The target was a bacterial DUF86 domain-containing protein, with the sequence: MSNHEIIESLDWITECIGLIRERFAKIRVPDDFVLTPEGITLLDAISMRLQVIGETVKQIQKTNPAFLQSDASIDWDKIVRFRDLVSHHYEHIDHEIVFDICHTHIPKLGEVIRSMRMALSQNGIFPSQ

The starting design was a helical minibinder of 86 residues, with the sequence: MEEEEFVELVLEILERRLGLEPGELEEYREEFLEKVEEELGDDMDEYVEKNAEEFEEKFKRGEYPDSWDMALLFYLLRRAIEEAER

The site considered here was mostly helical. It combined the hydrophobic target residues L50, I79, F82, L85, I97 and I101 with the histidines H89, H92 and H105, the basic K78 and R81, and the acidic D75, E91, D94, E96 and D100. Of these, D75, H89 and D94 lay in loops. All structures and binding effects were computed rather than measured, and may be mistaken. Each variant was made from the best design so far, termed the working design, and compared with it.

### Variant 1: D66Q

With D66Q, the binder was predicted to hold the target more loosely. The substitution replaced an acid with a longer, neutral amide in the loop before binder helix 4. Neither this variant nor the starting design could be placed reliably on the target, so no contact explained the loss, and D66 was kept.

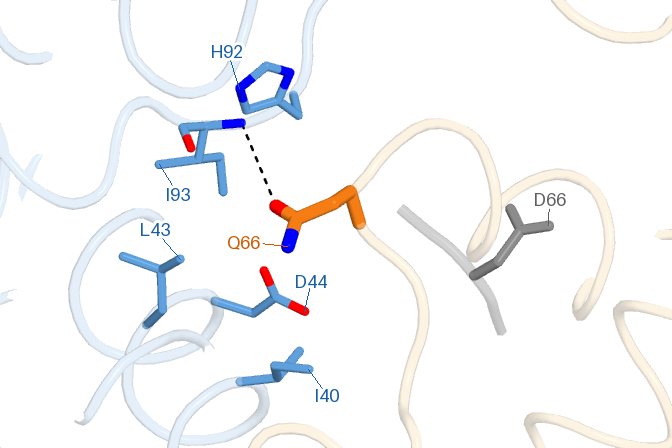
D66Q near target L43, D44 and H92, with the old binder laid onto the new pose, the old side chain gray, the new one orange and target residues blue. The close-ups each come from a single predicted structure, whose polar contacts are dashed; a bond that most other predictions lack is treated as absent in the text.

### Variant 2: S67G

According to the model, S67G probably impaired recognition of the target. Glycine removed a hydroxyl from the start of binder helix 4 and may have made the backbone more flexible, although the binding mode was uncertain with either residue. Serine was retained.

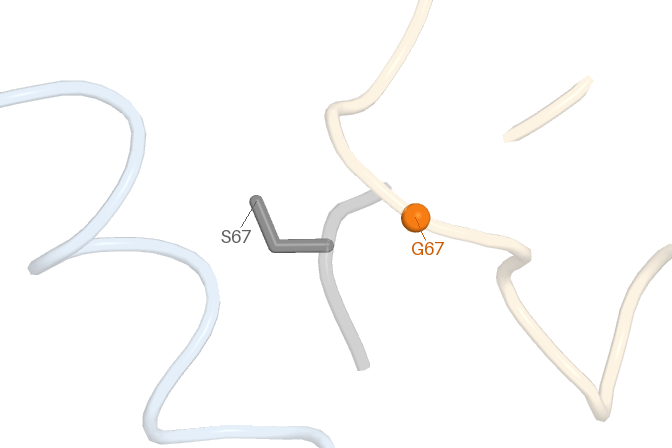
S67G, with the old binder laid onto the new pose and no target residue close enough to draw.

### Variant 3: D66Y/S67H

The D66Y/S67H variant was expected to bind more weakly than the working design. Two small polar side chains gave way to aromatic rings where the binder's loop entered helix 4. No dependable complex emerged, and the pair was discarded without either substitution being singled out.

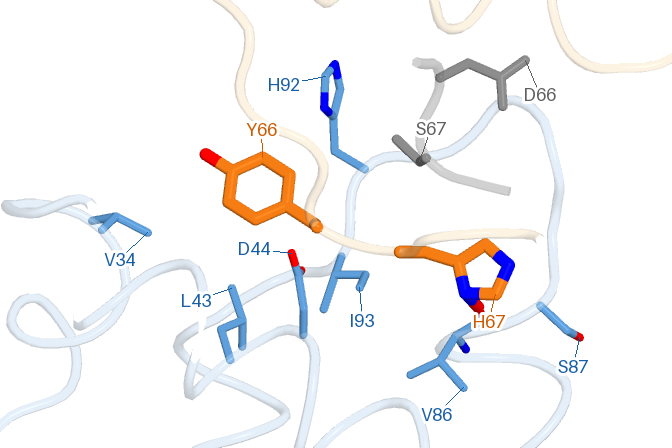
D66Y/S67H near target V86, S87 and H92, with the old binder superimposed on the new pose.

### Variant 4: K50N

As for K50N, predicted binding was about the same as that of the working design. Asparagine shortened the side chain and removed a positive charge from binder helix 3, but the binder's placement remained unresolved. The substitution was not carried forward.

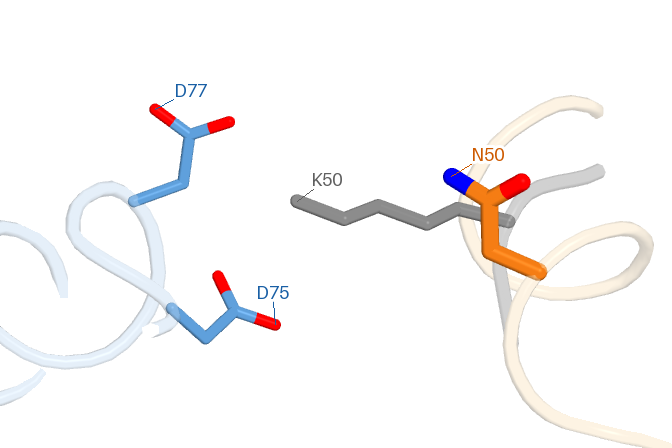
K50N beside target D75 and D77.

### Variant 5: D66G/M70I

In the model, D66G/M70I probably weakened recognition. It removed the loop carboxylate and exchanged a flexible methionine in binder helix 4 for a β-branched residue. Either change could have disturbed the start of that helix, but there was no trustworthy interface to inspect, and both were dropped.

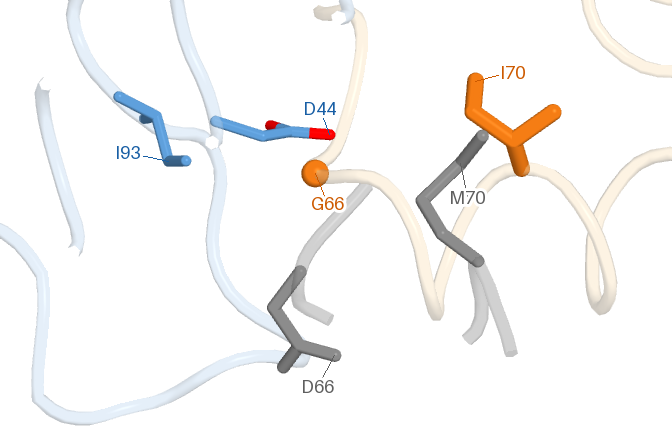
D66G/M70I near target D44 and I93, with the old binder laid onto the new pose.

### Variant 6: R78Q

Weaker binding was expected of R78Q than of the working design. Glutamine kept this position in binder helix 4 polar while removing its charge. The docking was uncertain both before and after, leaving the cause unclear, and the starting design stayed in place.

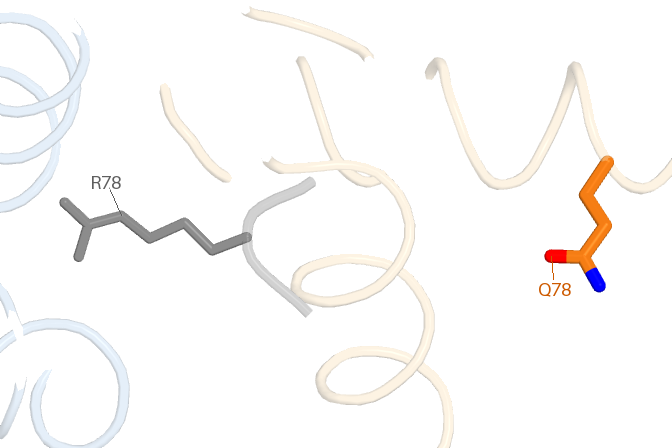
R78Q, with the old binder superimposed on the new pose and no target residue within drawing range.

### Variant 7: L40G/Y75Q

With L40G/Y75Q, the binder was computed to bind more loosely. Binder helix 2 lost a leucine and helix 4 an aromatic ring. The reduction in hydrophobic surface may have mattered, but without a credible pose the effect could not be traced to either position. Neither change was kept.

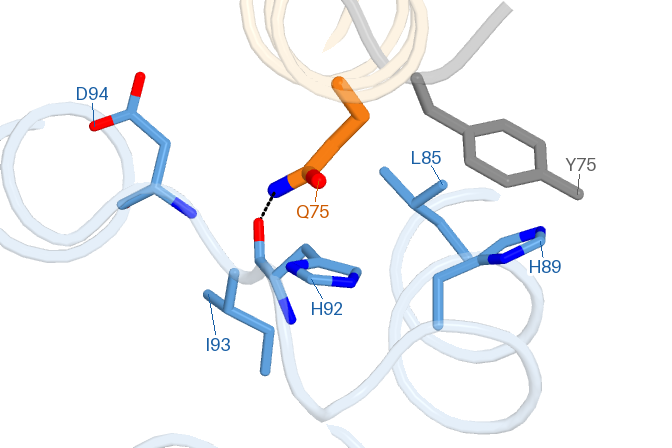
Y75Q among target L85, H89 and H92.

### Variant 8: A71V

The model suggested that A71V left recognition roughly unchanged. Valine added a little hydrophobic bulk to binder helix 4 without settling how the binder sat on the target. Alanine remained in the working design.

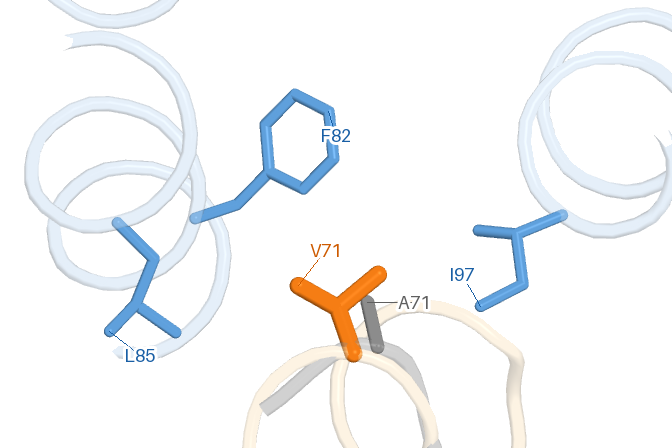
A71V with target F82, L85 and I97.

### Variant 9: S67N

The S67N variant was expected to bind less tightly than the working design, and it again lacked a reliable pose. Both glycine and the larger asparagine had now fared worse at the start of binder helix 4, which suggested a preference for serine's small hydroxyl-bearing side chain. S67 was kept.

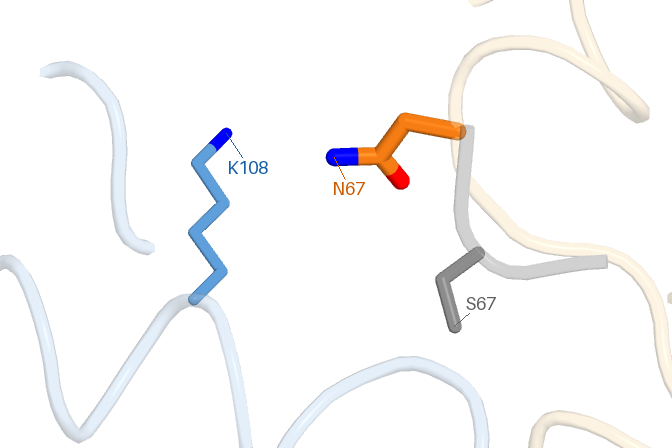
S67N near target K108, with the old binder laid onto the new pose.

### Variant 10: R17Y

In the case of R17Y, the prediction was tighter binding. The binder could now be placed with confidence, and Y17, in its first helix, formed a hydrogen bond to target D94. Arginine could in principle have paired with that acid too, so the gain probably reflected the shape of tyrosine, whose rigid ring holds a donor at a fixed reach. This variant became the working design.

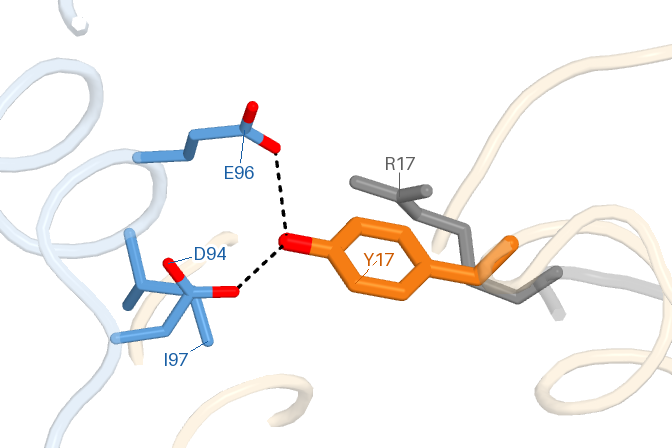
R17Y beside target D94, E96 and I97.

### Variant 11: K35V

According to the model, K35V probably impaired recognition. K35, in binder helix 2, had made no persistent contact with the target, yet with valine the pose became uncertain again. Any effect was presumably indirect, and the working design kept its lysine.

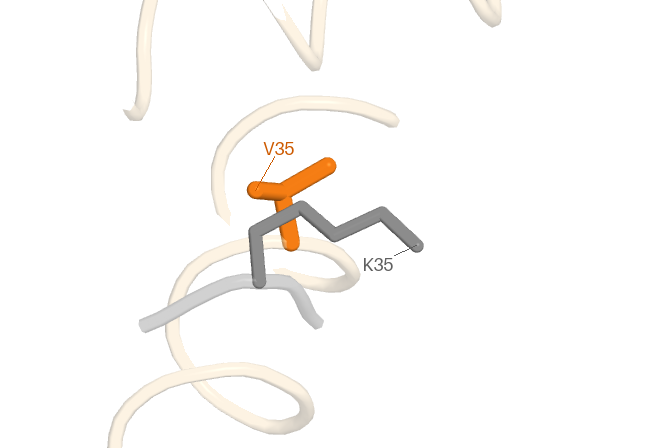
K35V, with no target residue near enough to be shown.

### Variant 12: F74Y/R78Q

The F74Y/R78Q variant was expected to bind more tightly than the working design. In binder helix 4, F74 had rested against target D94, whereas Y74 reached target I97 as well. Binder Q78 preserved the arginine's packing against target H92 but gave up its hydrogen bond to the backbone of target E91.

Broader packing may have outweighed the lost bond. However, R78Q had been tried alone only in the starting design, where it was unfavorable, so its share here could not be separated from that of F74Y. Both substitutions were carried forward.

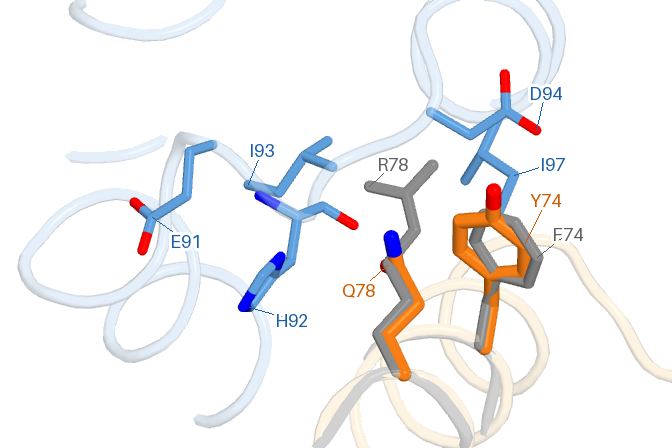
F74Y/R78Q with target E91, H92, D94 and I97.

### Variant 13: Y75H

With Y75H, the binder was predicted to hold the target more tightly. Y75, in binder helix 4, had lain against target L85, H89 and H92 and hydrogen-bonded to H89. Histidine kept the same neighbors without that bond, while binder L72 came into contact with target L85. The smaller ring may have let the helix sit more comfortably against this partly polar patch. H75 entered the working design.

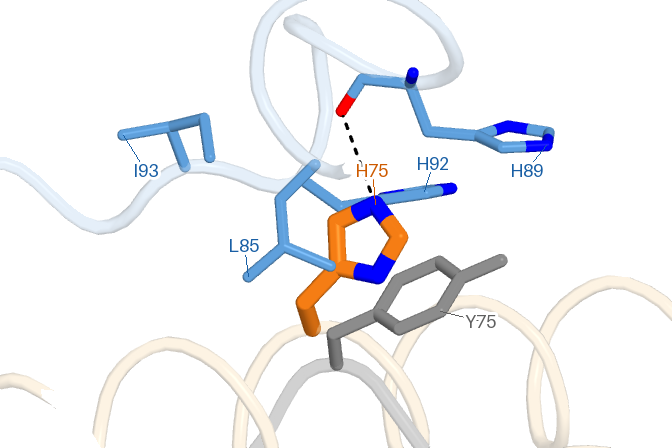
Y75H among target L85, H89 and H92.

### Variant 14: W68F/H75Y

In the model, W68F/H75Y probably weakened recognition. In binder helix 4, F68 touched the same target residues as tryptophan had: K78, I79, F82, I101 and H105. Binder Y75 recovered its hydrogen bond to target H89. Elsewhere, binder A71 replaced Y74 against target I97, and binder L72 left target L85.

Reversing the preceding favorable substitution could have accounted for the decline, so the cost of the smaller ring at position 68, if any, remained unknown. The pair was rejected.

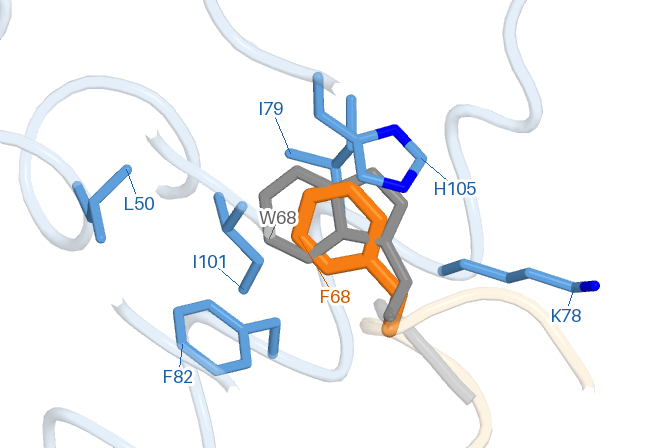
W68F surrounded by target K78, I79, F82, I101 and H105.

### Variant 15: Y17H/L40W

Far weaker binding was expected of Y17H/L40W than of the working design. Binder H17 retained the hydrogen bond to target D94 and the packing against I97 that tyrosine showed by this stage. In binder helix 2, W40 lay against target R81 as leucine had, and the neighboring E39 even gained a salt bridge and a backbone hydrogen bond with that arginine. These contacts did not explain so large a loss, nor reveal which substitution caused it. Both were discarded.

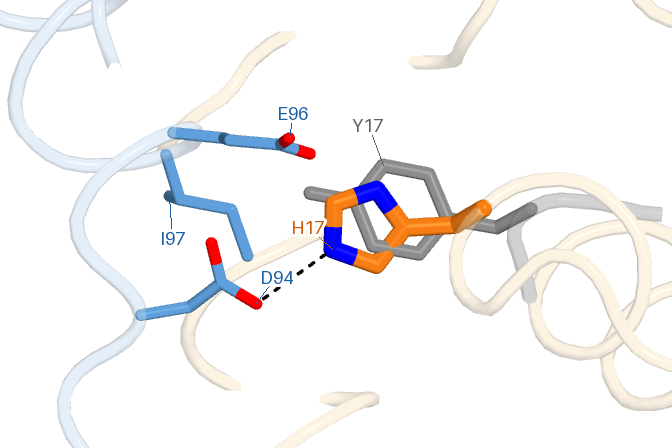
Y17H beside target D94, E96 and I97.

### Variant 16: M44F

As for M44F, the computed binding was looser. Neither side chain at this position in binder helix 3 touched the target consistently. Binder H75 gained a hydrogen bond to target H92, while binder L72 lost contact with target L85, suggesting that the rigid ring had shifted the binder's own packing. Methionine was retained.

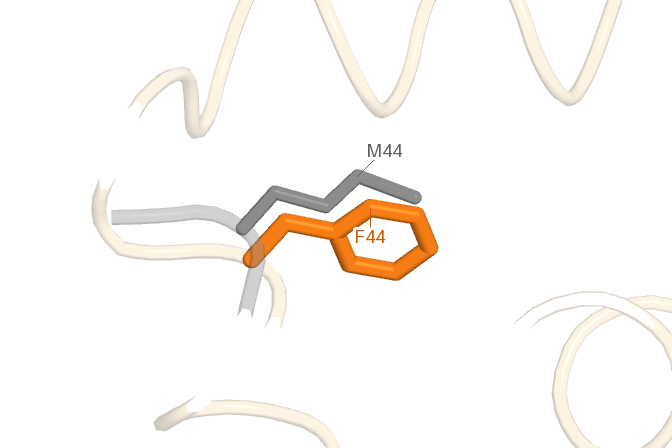
M44F, with no target residue close enough to draw.

### Variant 17: D66Q/S67Q

The model indicated that D66Q/S67Q probably impaired recognition severely. Binder D66 had packed against and hydrogen-bonded to target H105. Binder S67 had formed hydrogen bonds to target D100 and H105 while resting against D100. With the two glutamines, no reliable pose remained. The start of helix 4 apparently approached the target too closely for long side chains, a reading consistent with the earlier losses on enlarging either residue. The original pair was kept.

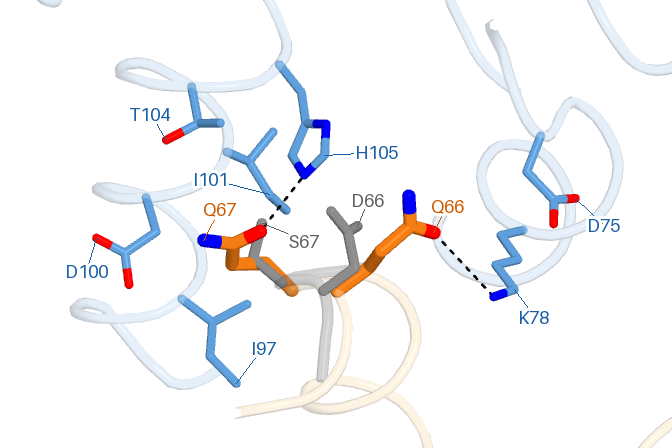
D66Q/S67Q with target K78, D100, I101 and H105.

### Variant 18: K35V

Made from the current working design, the K35V variant was expected to bind more tightly. Neither lysine nor valine in binder helix 2 made lasting contact with the target. Binder H75 gained a hydrogen bond to target H92, while binder L72 and Y74 lost their packing against target L85 and I97, respectively.

The same hydrogen bond had appeared with the unfavorable M44F, so it was not a sufficient explanation. Because K35V had been detrimental before positions 74, 75 and 78 changed, its effect seemed to depend on the rest of the binder. This time it was adopted.

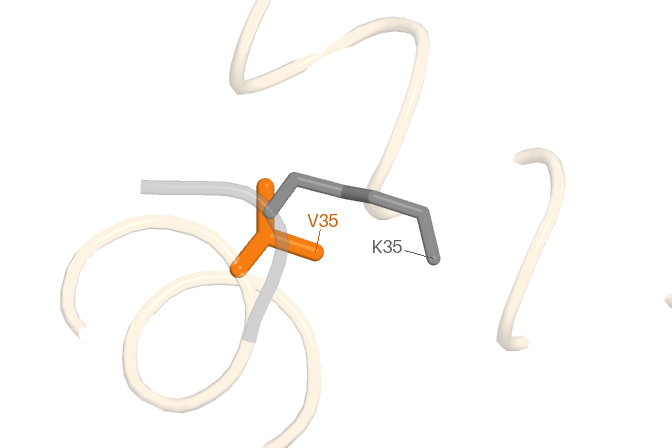
K35V, with no target residue within drawing range.

### Variant 19: Y17E

With Y17E, the binder was predicted to hold the target far more loosely. Glutamate in helix 1 kept neither the hydrogen bond to target D94 nor the packing against I97. The loss extended to binder helix 4, where M70 left target I97 and Y74 left target H92 and D94, although binder A71 gained contact with I97. Repulsion from the target acids D94 and E96, together with removal of the ring, was a plausible cause. Y17 was retained.

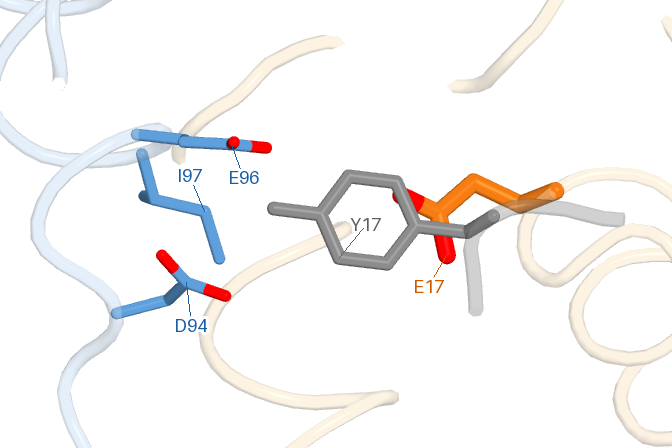
Y17E beside target D94, E96 and I97.

### The final design and the preferences of the site

The best design overall was variant 18, which carried R17Y/K35V/F74Y/Y75H/R78Q. It had a confidently modelled interface and was predicted to bind far better than the starting design.

Its sequence was: MEEEEFVELVLEILERYLGLEPGELEEYREEFLEVVEEELGDDMDEYVEKNAEEFEEKFKRGEYPDSWDMALLYHLLQRAIEEAER

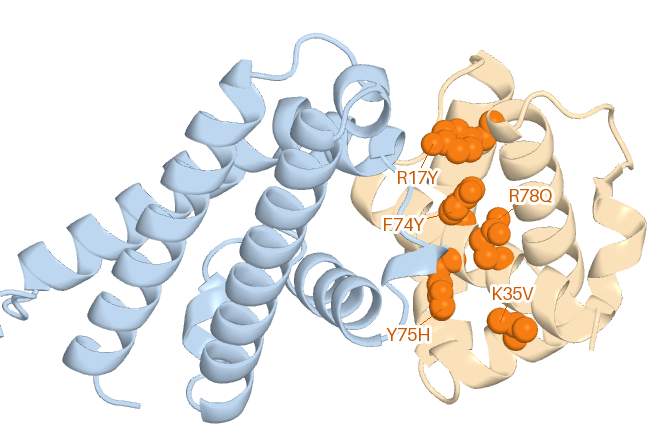
The final complex, with the target pale blue, the binder pale orange and the side chains that differ from the start as orange spheres.

Binder helix 4 carried most of the predicted interface. Its large aromatic W68 lay against target K78, I79, F82, I101 and H105, while its nonpolar M70, A71 and L72 met target I97, F82 and R81, respectively. Around these, binder K50 and D69 formed salt bridges with target D75 and K78, and binder N51 hydrogen-bonded to the same lysine. Binder E82 hydrogen-bonded to target H92 but lay near the like charge of target E91. None of these binder positions was varied alone in a well-defined complex, so their individual importance remained uncertain.

The predictions favored tyrosine at binder position 17, where a neutral aromatic donor could engage both target D94 and I97, and the short polar D66 and S67 facing target H105 and D100. They also favored a compact histidine at position 75 against target L85, H89 and H92, and, as a pair, binder Y74 and Q78 beside H92. Valine at binder position 35 helped only in the later background. The predictions argued against an acid at position 17, against glycine or larger side chains at positions 66 and 67, and against phenylalanine at position 44. Overall, they favored side chains whose size and charge suited the local surface, and an added hydrogen bond or salt bridge did not by itself signal tighter predicted binding.